# Antibody recognition of a TetR-like C-terminal domain

The target is a TetR-like C-terminal domain-containing protein from Actinomycetes.

Target (residues carry no prefix): MALPDTGDLESDLRAVLRGTVAALTEPATDRLQRAITAEIQTDLVVADELVYRLLRPQLDATAARITAGVQAGQAGESVNPQLAAELLFGPVFHRWLLRTGPLDDEFADGVLAMVLAGLRPR

Starting antibody Fv (heavy chain H:, light chain L:, each numbered sequentially): VH: EVKLVESGGDLVKPGGSLKLSCAASGFTYNFDEMSWVRQTPDKRLEWVATIFGDGNDKYYPDSVKGRFTISRDNAKNTLYLQIDSLKSEDTAIYFCARLDWPPFQEYWGQGTSVTVSS VL: DIVMTQSPATLSVTPGDRVSLSCRASQTVLIFLHWYQQKSHESPRLLIKFASFLESGIPSRFSGSGSGSDFTLSINSVEPEDVGVYYCQNLLTVPTTFGGGTKLEIK

This is the structural model for those sequences.
């Protein structure tokens, strides 16, 4: 699945990051995601299968959108799209998992702003 | 509104081929997996193929591996199942299914009927 | 392949009864099991995801329990519209196999 490409990388990445926050803060999804996360911590074979099904598509789609942004001149050619995608979602997952503070659009926007500074063309 | 509509089911002879289609509409732009599941005349359900996001990761049970090919055209929002070397045990209603991740919402089409008979 | 075994094959009940449907996996599937309802001439409808999580839009009289290899779908007070066939599905491993189904009938 590809992310939307509206021609504006920042807007497209903001939509996906805010959407992820909205999903993780919805109570039923939150509880289900925590149950799944707990199940994968104790079985390496299960963890490999579920990480592949649950995380790889999201990371790959986001990395592909960032790659398209590089090709369109919206990000620098030295950008590592896979690392950039991980940097977008990592702080969201960390805050969600450990409950270290509010998980909301303001947090998502702050994460995005920091990552975009690293994506700028040189 | 999310909708999945299958087409392409038909009556075919053993050894024949069909290509099934599943037209998808109304999706929010989320990460997903899409699958084909068939229901045989005895009402048993059997998963027959899954494809993820960009179309590179495809999975099949041994019963159809090598004969069935799942694919997707994201520009047309269409999922396909090419079914070759058809056998009488392939007679079934074929459903298209989609799991959105997150929030783990699942959607099914209404099915298309494939009959393999002399 | 993980074999999913459902019992009973058919269950005849009166509206208002509390019923339980059994699904057993030949190997552990942890919590990675879905329950489906299929009414006559319809596609399957997801009821319960990951053993115990109710799907959006499904009435609260449905619930799921169990983990590992033994699972139960419960209907607290059966209504006439609950007639149909109920399936469980392994989601942990490929192939994601289904049980043979339990047919629920109203007397």
């Amino acid at each position: 699945m590809a992310l939307p490409d509206t021609g504006d990388l920042e807007s497209d990445l903001r939509a996906v990051l805010r959407g992820t926050v909205a999903a993780l803060t919805e109570p039923a999804t939150d509880r289900l995601q925590r149950a799944i996360t707990a199940e994968i911590q104790t079985d390496l074979v299960v963890a490999d299968e579920l990480v592949y099904r649950l995380l790889r598509p999201q990371l790959d789609a986001t990395a592909a959108r960032i790659t398209a942004g590089v090709q369109a001149g919206q990000a620098g050619e030295s950008v590592n799209p896979q690392l950039a995608a991980e940097l977008l979602f990592g702080p969201v997952f960390h805050r969600w998992l450990l409950r270290t503070g509010p998980l909301d659009d303001e947090f998502a926007d702050g994460v995005l702003a920091m990552v975009l500074a690293g994506l700028r063309p040189r | 509104e999310v909708k999945l509509v299958e087409s392409g089911g038909d009556l075919v002879k053993p050894g024949g081929s069909l290509k099934l289609s599943c037209a998808a509409s109304g999706f929010t732009y989320n990460f997903d997996e899409m699958s084909w599941v068939r229901q045989t005349p005895d009402k048993r359900l059997e998963w027959v193929a899954t494809i993820f996001g960009d179309g590179n990761d495809k999975y099949y049970p041994d019963s159809v591996k090598g004969r069935f090919t799942i694919s997707r055209d994201n520009a047309k929002n269409t999922l396909y199942l090419q079914i070759d070397s058809l056998k009488s045990e392939d007679t079934a209603i074929y459903f298209c299914a989609r799991l959105d991740w997150p929030p783990f919402q699942e959607y099914w089409g209404q099915g298309t009927s494939v009959t393999v008979s002399s | 392949d993980i074999v999913m075994t459902q019992s009973p094959a058919t269950l005849s009940v009166t509206p208002g009864d509390r019923v339980s449907l059994s699904c057993r996996a030949s190997q552990t599937v942890l919590i990675f099991l879905h329950w489906y309802q299929q009414k006559s001439h319809e596609s399957p409808r997801l009821l319960i995801k990951f053993a115990s999580f109710l799907e959006s839009g499904i009435p609260s009289r449905f619930s799921g329990s169990g983990s590992g290899s033994d699972f139960t779908l419960s209907i607290n007070s059966v209504e006439p519209e609950d007639v149909g066939v109920y399936y469980c599905q392994n989601l942990l491993t490929v192939p994601t196999t289904f049980g043979g189904g339990t047919k629920l009938e109203i007397k």

All structures and binding effects described here are predicted by computation, not measured in a laboratory.

## The aromatic contacts

Step 1 combines H:p.Phe31Leu, L:p.Phe50Tyr and L:p.Phe53Gln, and is predicted to destabilize the complex. Originally, H:Phe31 rests against Leu3, Val16, Gln58 and Ala61, while the two light-chain rings cover Arg31, Leu32, Ala35 and Ile36. Shrinking or adding polarity to these side chains may weaken hydrophobic packing, but the variant cannot be placed reliably. The starting design remains the running best.

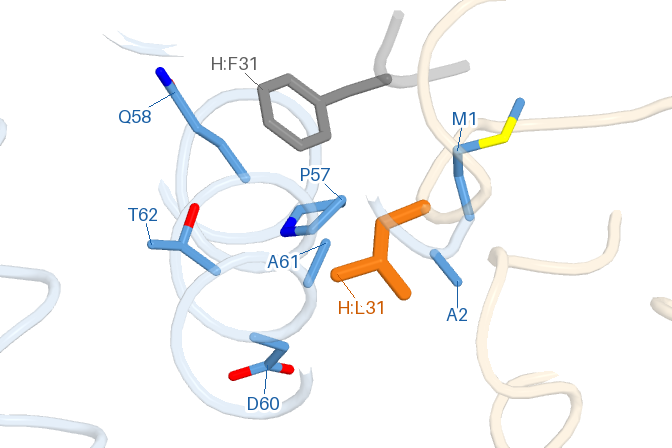
H:p.Phe31Leu, laid onto the earlier pose near Pro57, Gln58 and Ala61, with the old side chain gray, the new orange and target residues blue. The close-ups each come from a single predicted structure, whose polar contacts are dashed; a bond that most other predictions lack is treated as absent in the text.

In step 2, H:p.Phe52Tyr scores level with the running best and is not retained. This CDR-H2 ring still lies against Arg53 and now also hydrogen-bonds to it. The bond may only repay the cost of taking the hydroxyl out of water.

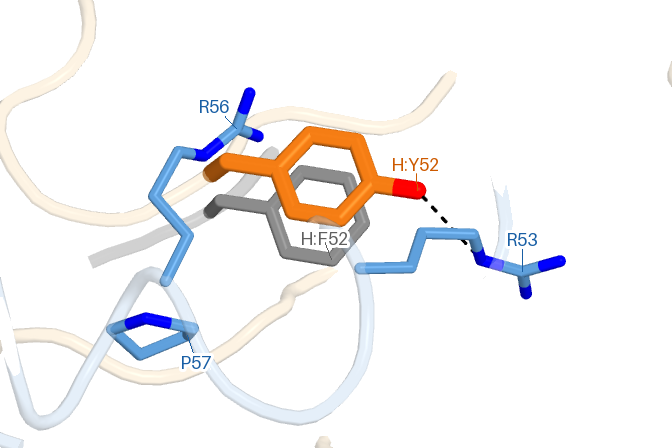
H:p.Phe52Tyr beside Arg53, Arg56 and Pro57.

## CDR-L1 and CDR-H2

Step 3, L:p.Leu30Arg, is predicted to stabilize the complex and is carried forward. Leucine touched Val46; arginine lies along Glu39, forms salt bridges with Glu39 and Asp43, and hydrogen-bonds to Thr42. Its long, positively charged side chain appears well matched to this acidic patch. Elsewhere, H:Gly53 loses a backbone hydrogen bond to Met1, L:Phe32 leaves Ile36, and H:Asp54 eases away from the like-charged Asp60.

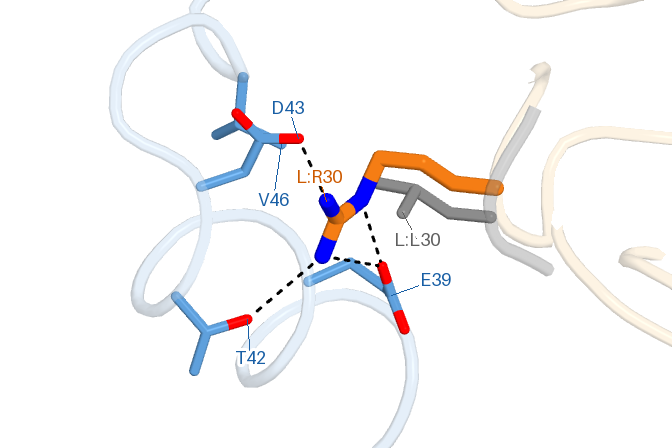
L:p.Leu30Arg beside Glu39, Thr42, Asp43 and Val46.

H:p.Phe52Leu, step 4, is computed to be favorable and joins the running best. Packing shifts from Arg53 to the target's Tyr52. Since phenylalanine and tyrosine perform alike here, a smaller, branched side chain may simply fit better than a ring.

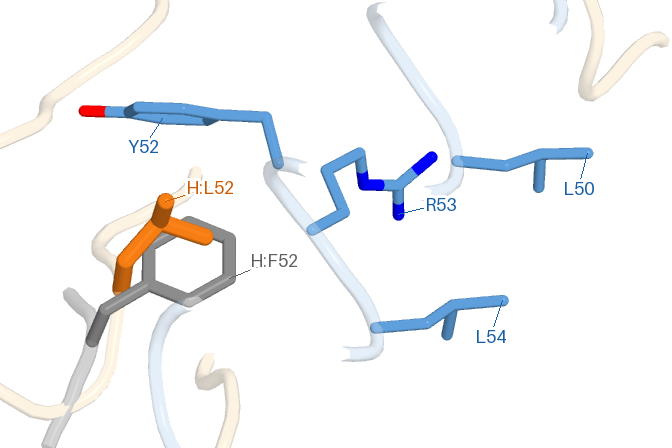
H:p.Phe52Leu near Leu50, Tyr52, Arg53 and Leu54.

With H:p.Tyr29Phe, H:p.Asp54Tyr and L:p.Phe50Arg, step 5 scores far below the running best and is discarded. Beforehand, H:Tyr29 touched Met1 and Pro4, H:Asp54 sat near Asp60, and L:Phe50 covered Leu32 and Ile36. Placing a charge on that hydrophobic pair could outweigh any relief of acid-acid repulsion, though no dependable pose is available to test the idea.

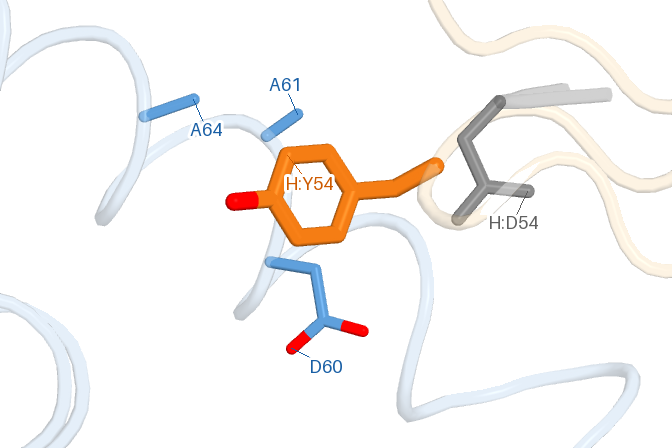
H:p.Asp54Tyr near Asp60, Ala61 and Ala64.

Step 6 brings H:p.Asp57Val, H:p.Tyr59His and L:p.Arg30Val, a set predicted to be harmful and not kept. H:Val57 retains packing on Tyr52 but cannot hydrogen-bond to it, and H:His59 loses an already faint contact there. L:Val30 touches Glu39 but gives up the salt bridges and the bond to Thr42. These polar losses plausibly explain the decline, despite a regained backbone bond from L:Leu91 to Arg53.

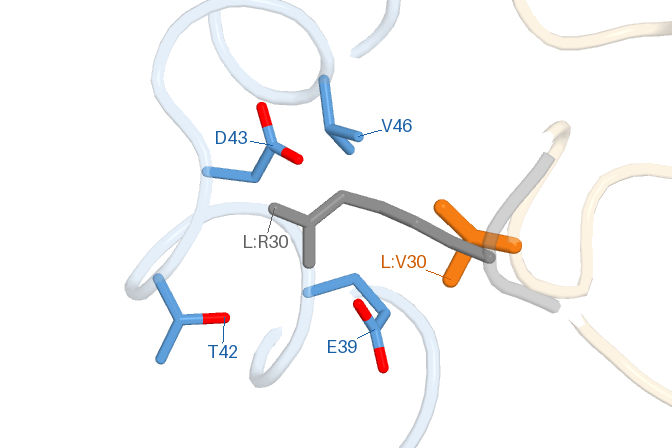
L:p.Arg30Val beside Glu39, Thr42, Asp43 and Val46.

## CDR-H3 and the flanking loops

In step 7, H:p.Glu33Asp, H:p.Pro102Phe and L:p.Phe50Met together are predicted to be harmless, without displacing the running best. H:Asp33 preserves the salt bridge to Arg53, and L:Met50 still covers Leu32 and Ile36. Where proline touched Ala23, H:Phe102 reaches Leu24, Gln33, Leu54 and Leu55. Meanwhile, H:Trp101 swaps packing on Gln33 for a backbone hydrogen bond and H:Pro103 leaves Thr29, so gains and losses may cancel.

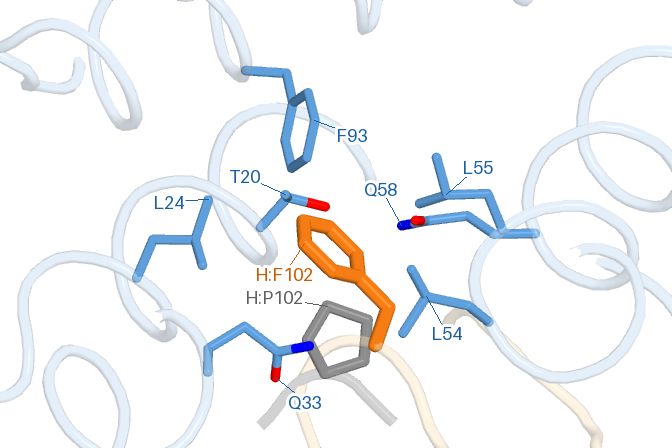
H:p.Pro102Phe near Leu24, Gln33, Leu54 and Leu55, with the old binder laid onto the new pose.

Step 8, H:p.Pro102Gln alone, is computed to be neutral and is set aside. Contact moves from Ala23 to Leu54, and H:Trp101 stops packing on Gln33. The new amide finds no hydrogen-bonding partner on the target.

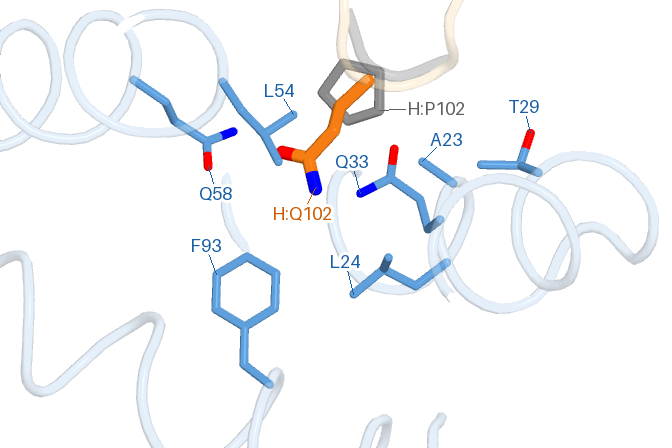
H:p.Pro102Gln near Ala23, Gln33, Leu54 and Gln58.

H:p.Tyr29Phe, H:p.Asn30Leu and H:p.Tyr59Ser make up step 9, which scores about even and leaves the running best unchanged. Packing on Met1 and Pro4 disappears, as do the glancing contacts of H:Asn30 with Met1 and H:Tyr59 with Tyr52. L:Phe32 regains Ile36, while H:Pro103 leaves Thr29. The mutated positions seem to contribute little.

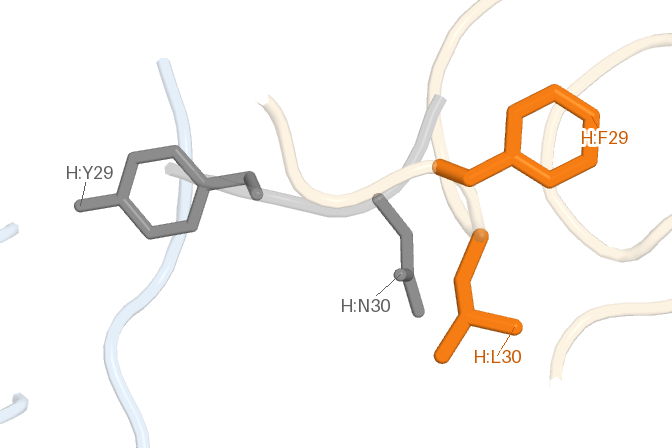
H:p.Tyr29Phe and H:p.Asn30Leu, with the old binder laid onto the new pose and no target residue close enough to draw.

Step 10 introduces H:p.Gly53Met, L:p.Arg30Lys and L:p.Phe50Trp; by the model, the variant is less likely to bind, and it is dropped. H:Met53 turns a marginal contact with Met1 into a backbone hydrogen bond and packs on Met1, Pro57 and Ala61. L:Trp50 adds Leu54 to its partners. L:Lys30 keeps the Asp43 salt bridge and touches Val46, but loses Glu39 and Thr42. Lysine's single amino group may be unable to replace arginine's broad guanidinium, although either bulky substitution could also contribute.

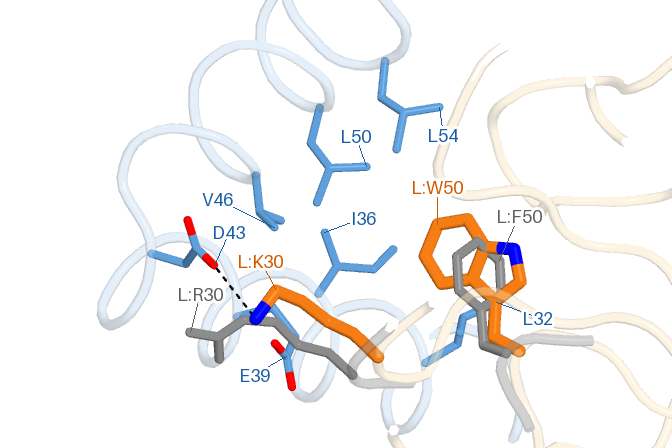
L:p.Arg30Lys and L:p.Phe50Trp near Leu32, Ile36, Glu39, Asp43 and Val46.

## CDR-L3 and CDR-H3

In step 11, H:p.Leu99Met, L:p.Leu91Ile and L:p.Val94Pro are predicted to be helpful and enter the running best. Position H:99 stays clear of the target, L:91 still only grazes Arg53, and L:Pro94 newly brushes Glu49 and Arg53. The clearer gains are indirect: L:Leu92 makes a backbone hydrogen bond to Arg53, L:Thr93 meets Glu49, and H:Phe104 meets Gln33. The loops may be better positioned, but no single mutation can be credited.

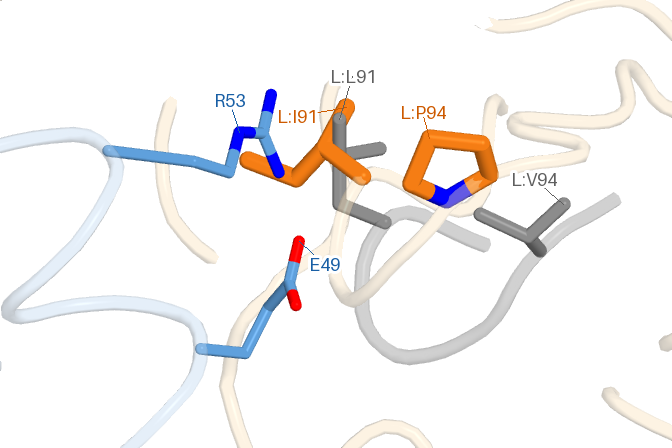
L:p.Leu91Ile and L:p.Val94Pro near Glu49 and Arg53.

Step 12 joins H:p.Pro102Gln, H:p.Pro103Ile and L:p.Pro95Arg, and scores above the running best, replacing it. H:Pro102 only skimmed Ala23 and Thr29; glutamine packs on Gln58 and hydrogen-bonds to it and to the Leu54 backbone. H:Ile103 loosens the contact with Thr29, and L:Arg95 makes no lasting contact, though neighboring L:Pro94 settles onto Arg53. Glutamine alone was neutral in step 8, so it may need the surrounding changes, perhaps the freedom gained by removing the adjacent proline.

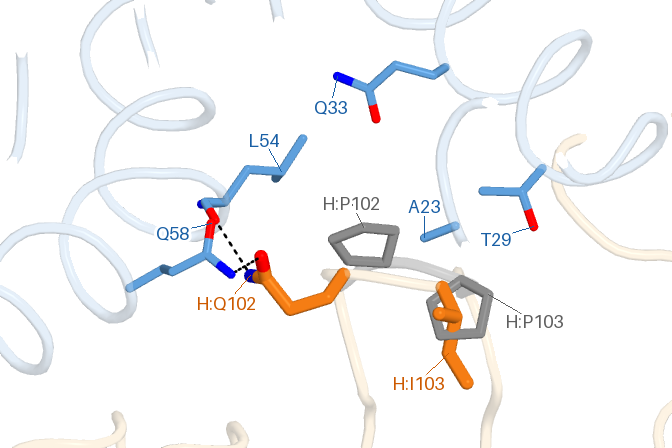
H:p.Pro102Gln and H:p.Pro103Ile near Ala23, Thr29, Leu54 and Gln58.

H:p.Phe104Tyr, step 13, is predicted to leave stability essentially unchanged and is not adopted. The ring keeps its place against Thr29, Leu32, Gln33 and Ile36 and adds a hydrogen bond to Gln33. As in step 2, desolvating the hydroxyl may offset its bond.

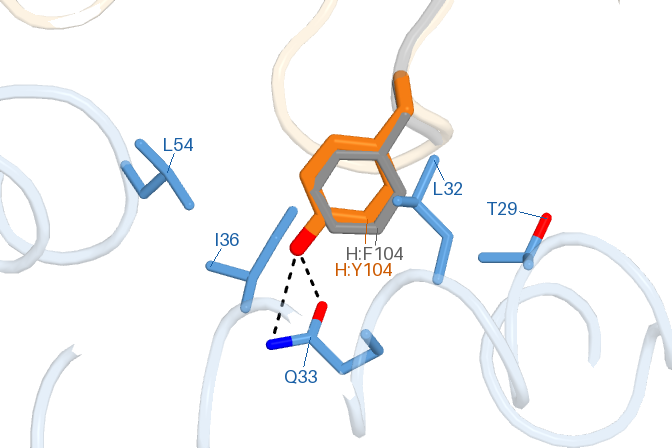
H:p.Phe104Tyr among Thr29, Leu32, Gln33 and Ile36.

Step 14, with H:p.Asp57Ser, H:p.Phe104Trp and L:p.Leu92Ile, is computed to be neutral, so the running best stands. H:Ser57 maintains the hydrogen bond to Tyr52, and L:Ile92 preserves the contacts with Val46 and Arg53. H:Trp104 trades Thr29 for Leu54 and hydrogen-bonds to Gln33. H:Leu52 gains packing on Arg53 while H:Gln102 loses its bond to Leu54, suggesting an even exchange.

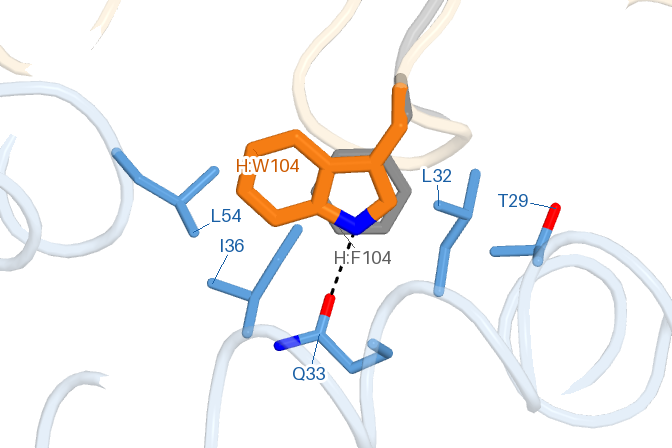
H:p.Phe104Trp among Thr29, Leu32, Gln33, Ile36 and Leu54.

## The assembled interface

The best design overall comes from step 12 and retains the mutations of steps 3, 4 and 11. It scores far above the starting antibody, with a confidently modelled interface.

Final sequences: VH: EVKLVESGGDLVKPGGSLKLSCAASGFTYNFDEMSWVRQTPDKRLEWVATILGDGNDKYYPDSVKGRFTISRDNAKNTLYLQIDSLKSEDTAIYFCARMDWQIFQEYWGQGTSVTVSS VL: DIVMTQSPATLSVTPGDRVSLSCRASQTVRIFLHWYQQKSHESPRLLIKFASFLESGIPSRFSGSGSGSDFTLSINSVEPEDVGVYYCQNILTPRTTFGGGTKLEIK

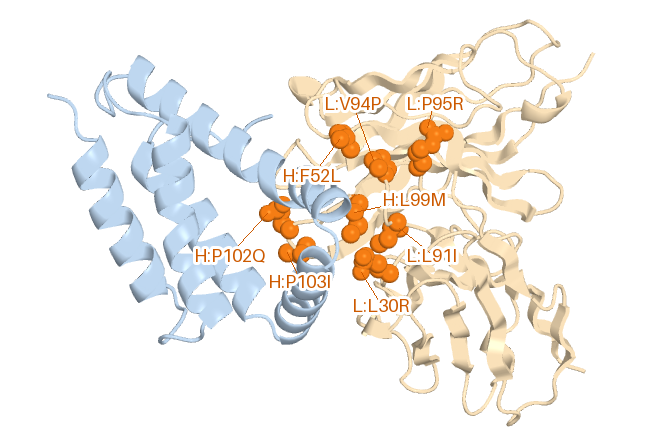
The final complex, with the target pale blue, the binder pale orange and side chains that differ from the start as orange spheres.

The predictions favor arginine at L:30, spanning Glu39, Thr42 and Asp43, and leucine over a ring at H:52, against Tyr52. Around Leu32, Ala35 and Ile36 they favor hydrophobic cover from L:Phe32, L:Phe50, L:Phe53 and an aromatic H:104. H:Phe31 covers Pro57 and Ala61, and H:Trp101, never varied, lies on Leu50, Arg53 and Leu54.

The preferred polar partners are an acid at H:33 and the CDR-L3 backbone for Arg53, a small hydrogen-bonding residue at H:57 for Tyr52, and glutamine at H:102 for Gln58, given its accompanying loop changes. Added hydroxyls at H:52 and H:104 bring no predicted gain. Replacing L:Arg30, or putting polar or charged groups at L:50 and L:53, appears best avoided, although those warnings come from steps with several mutations at once.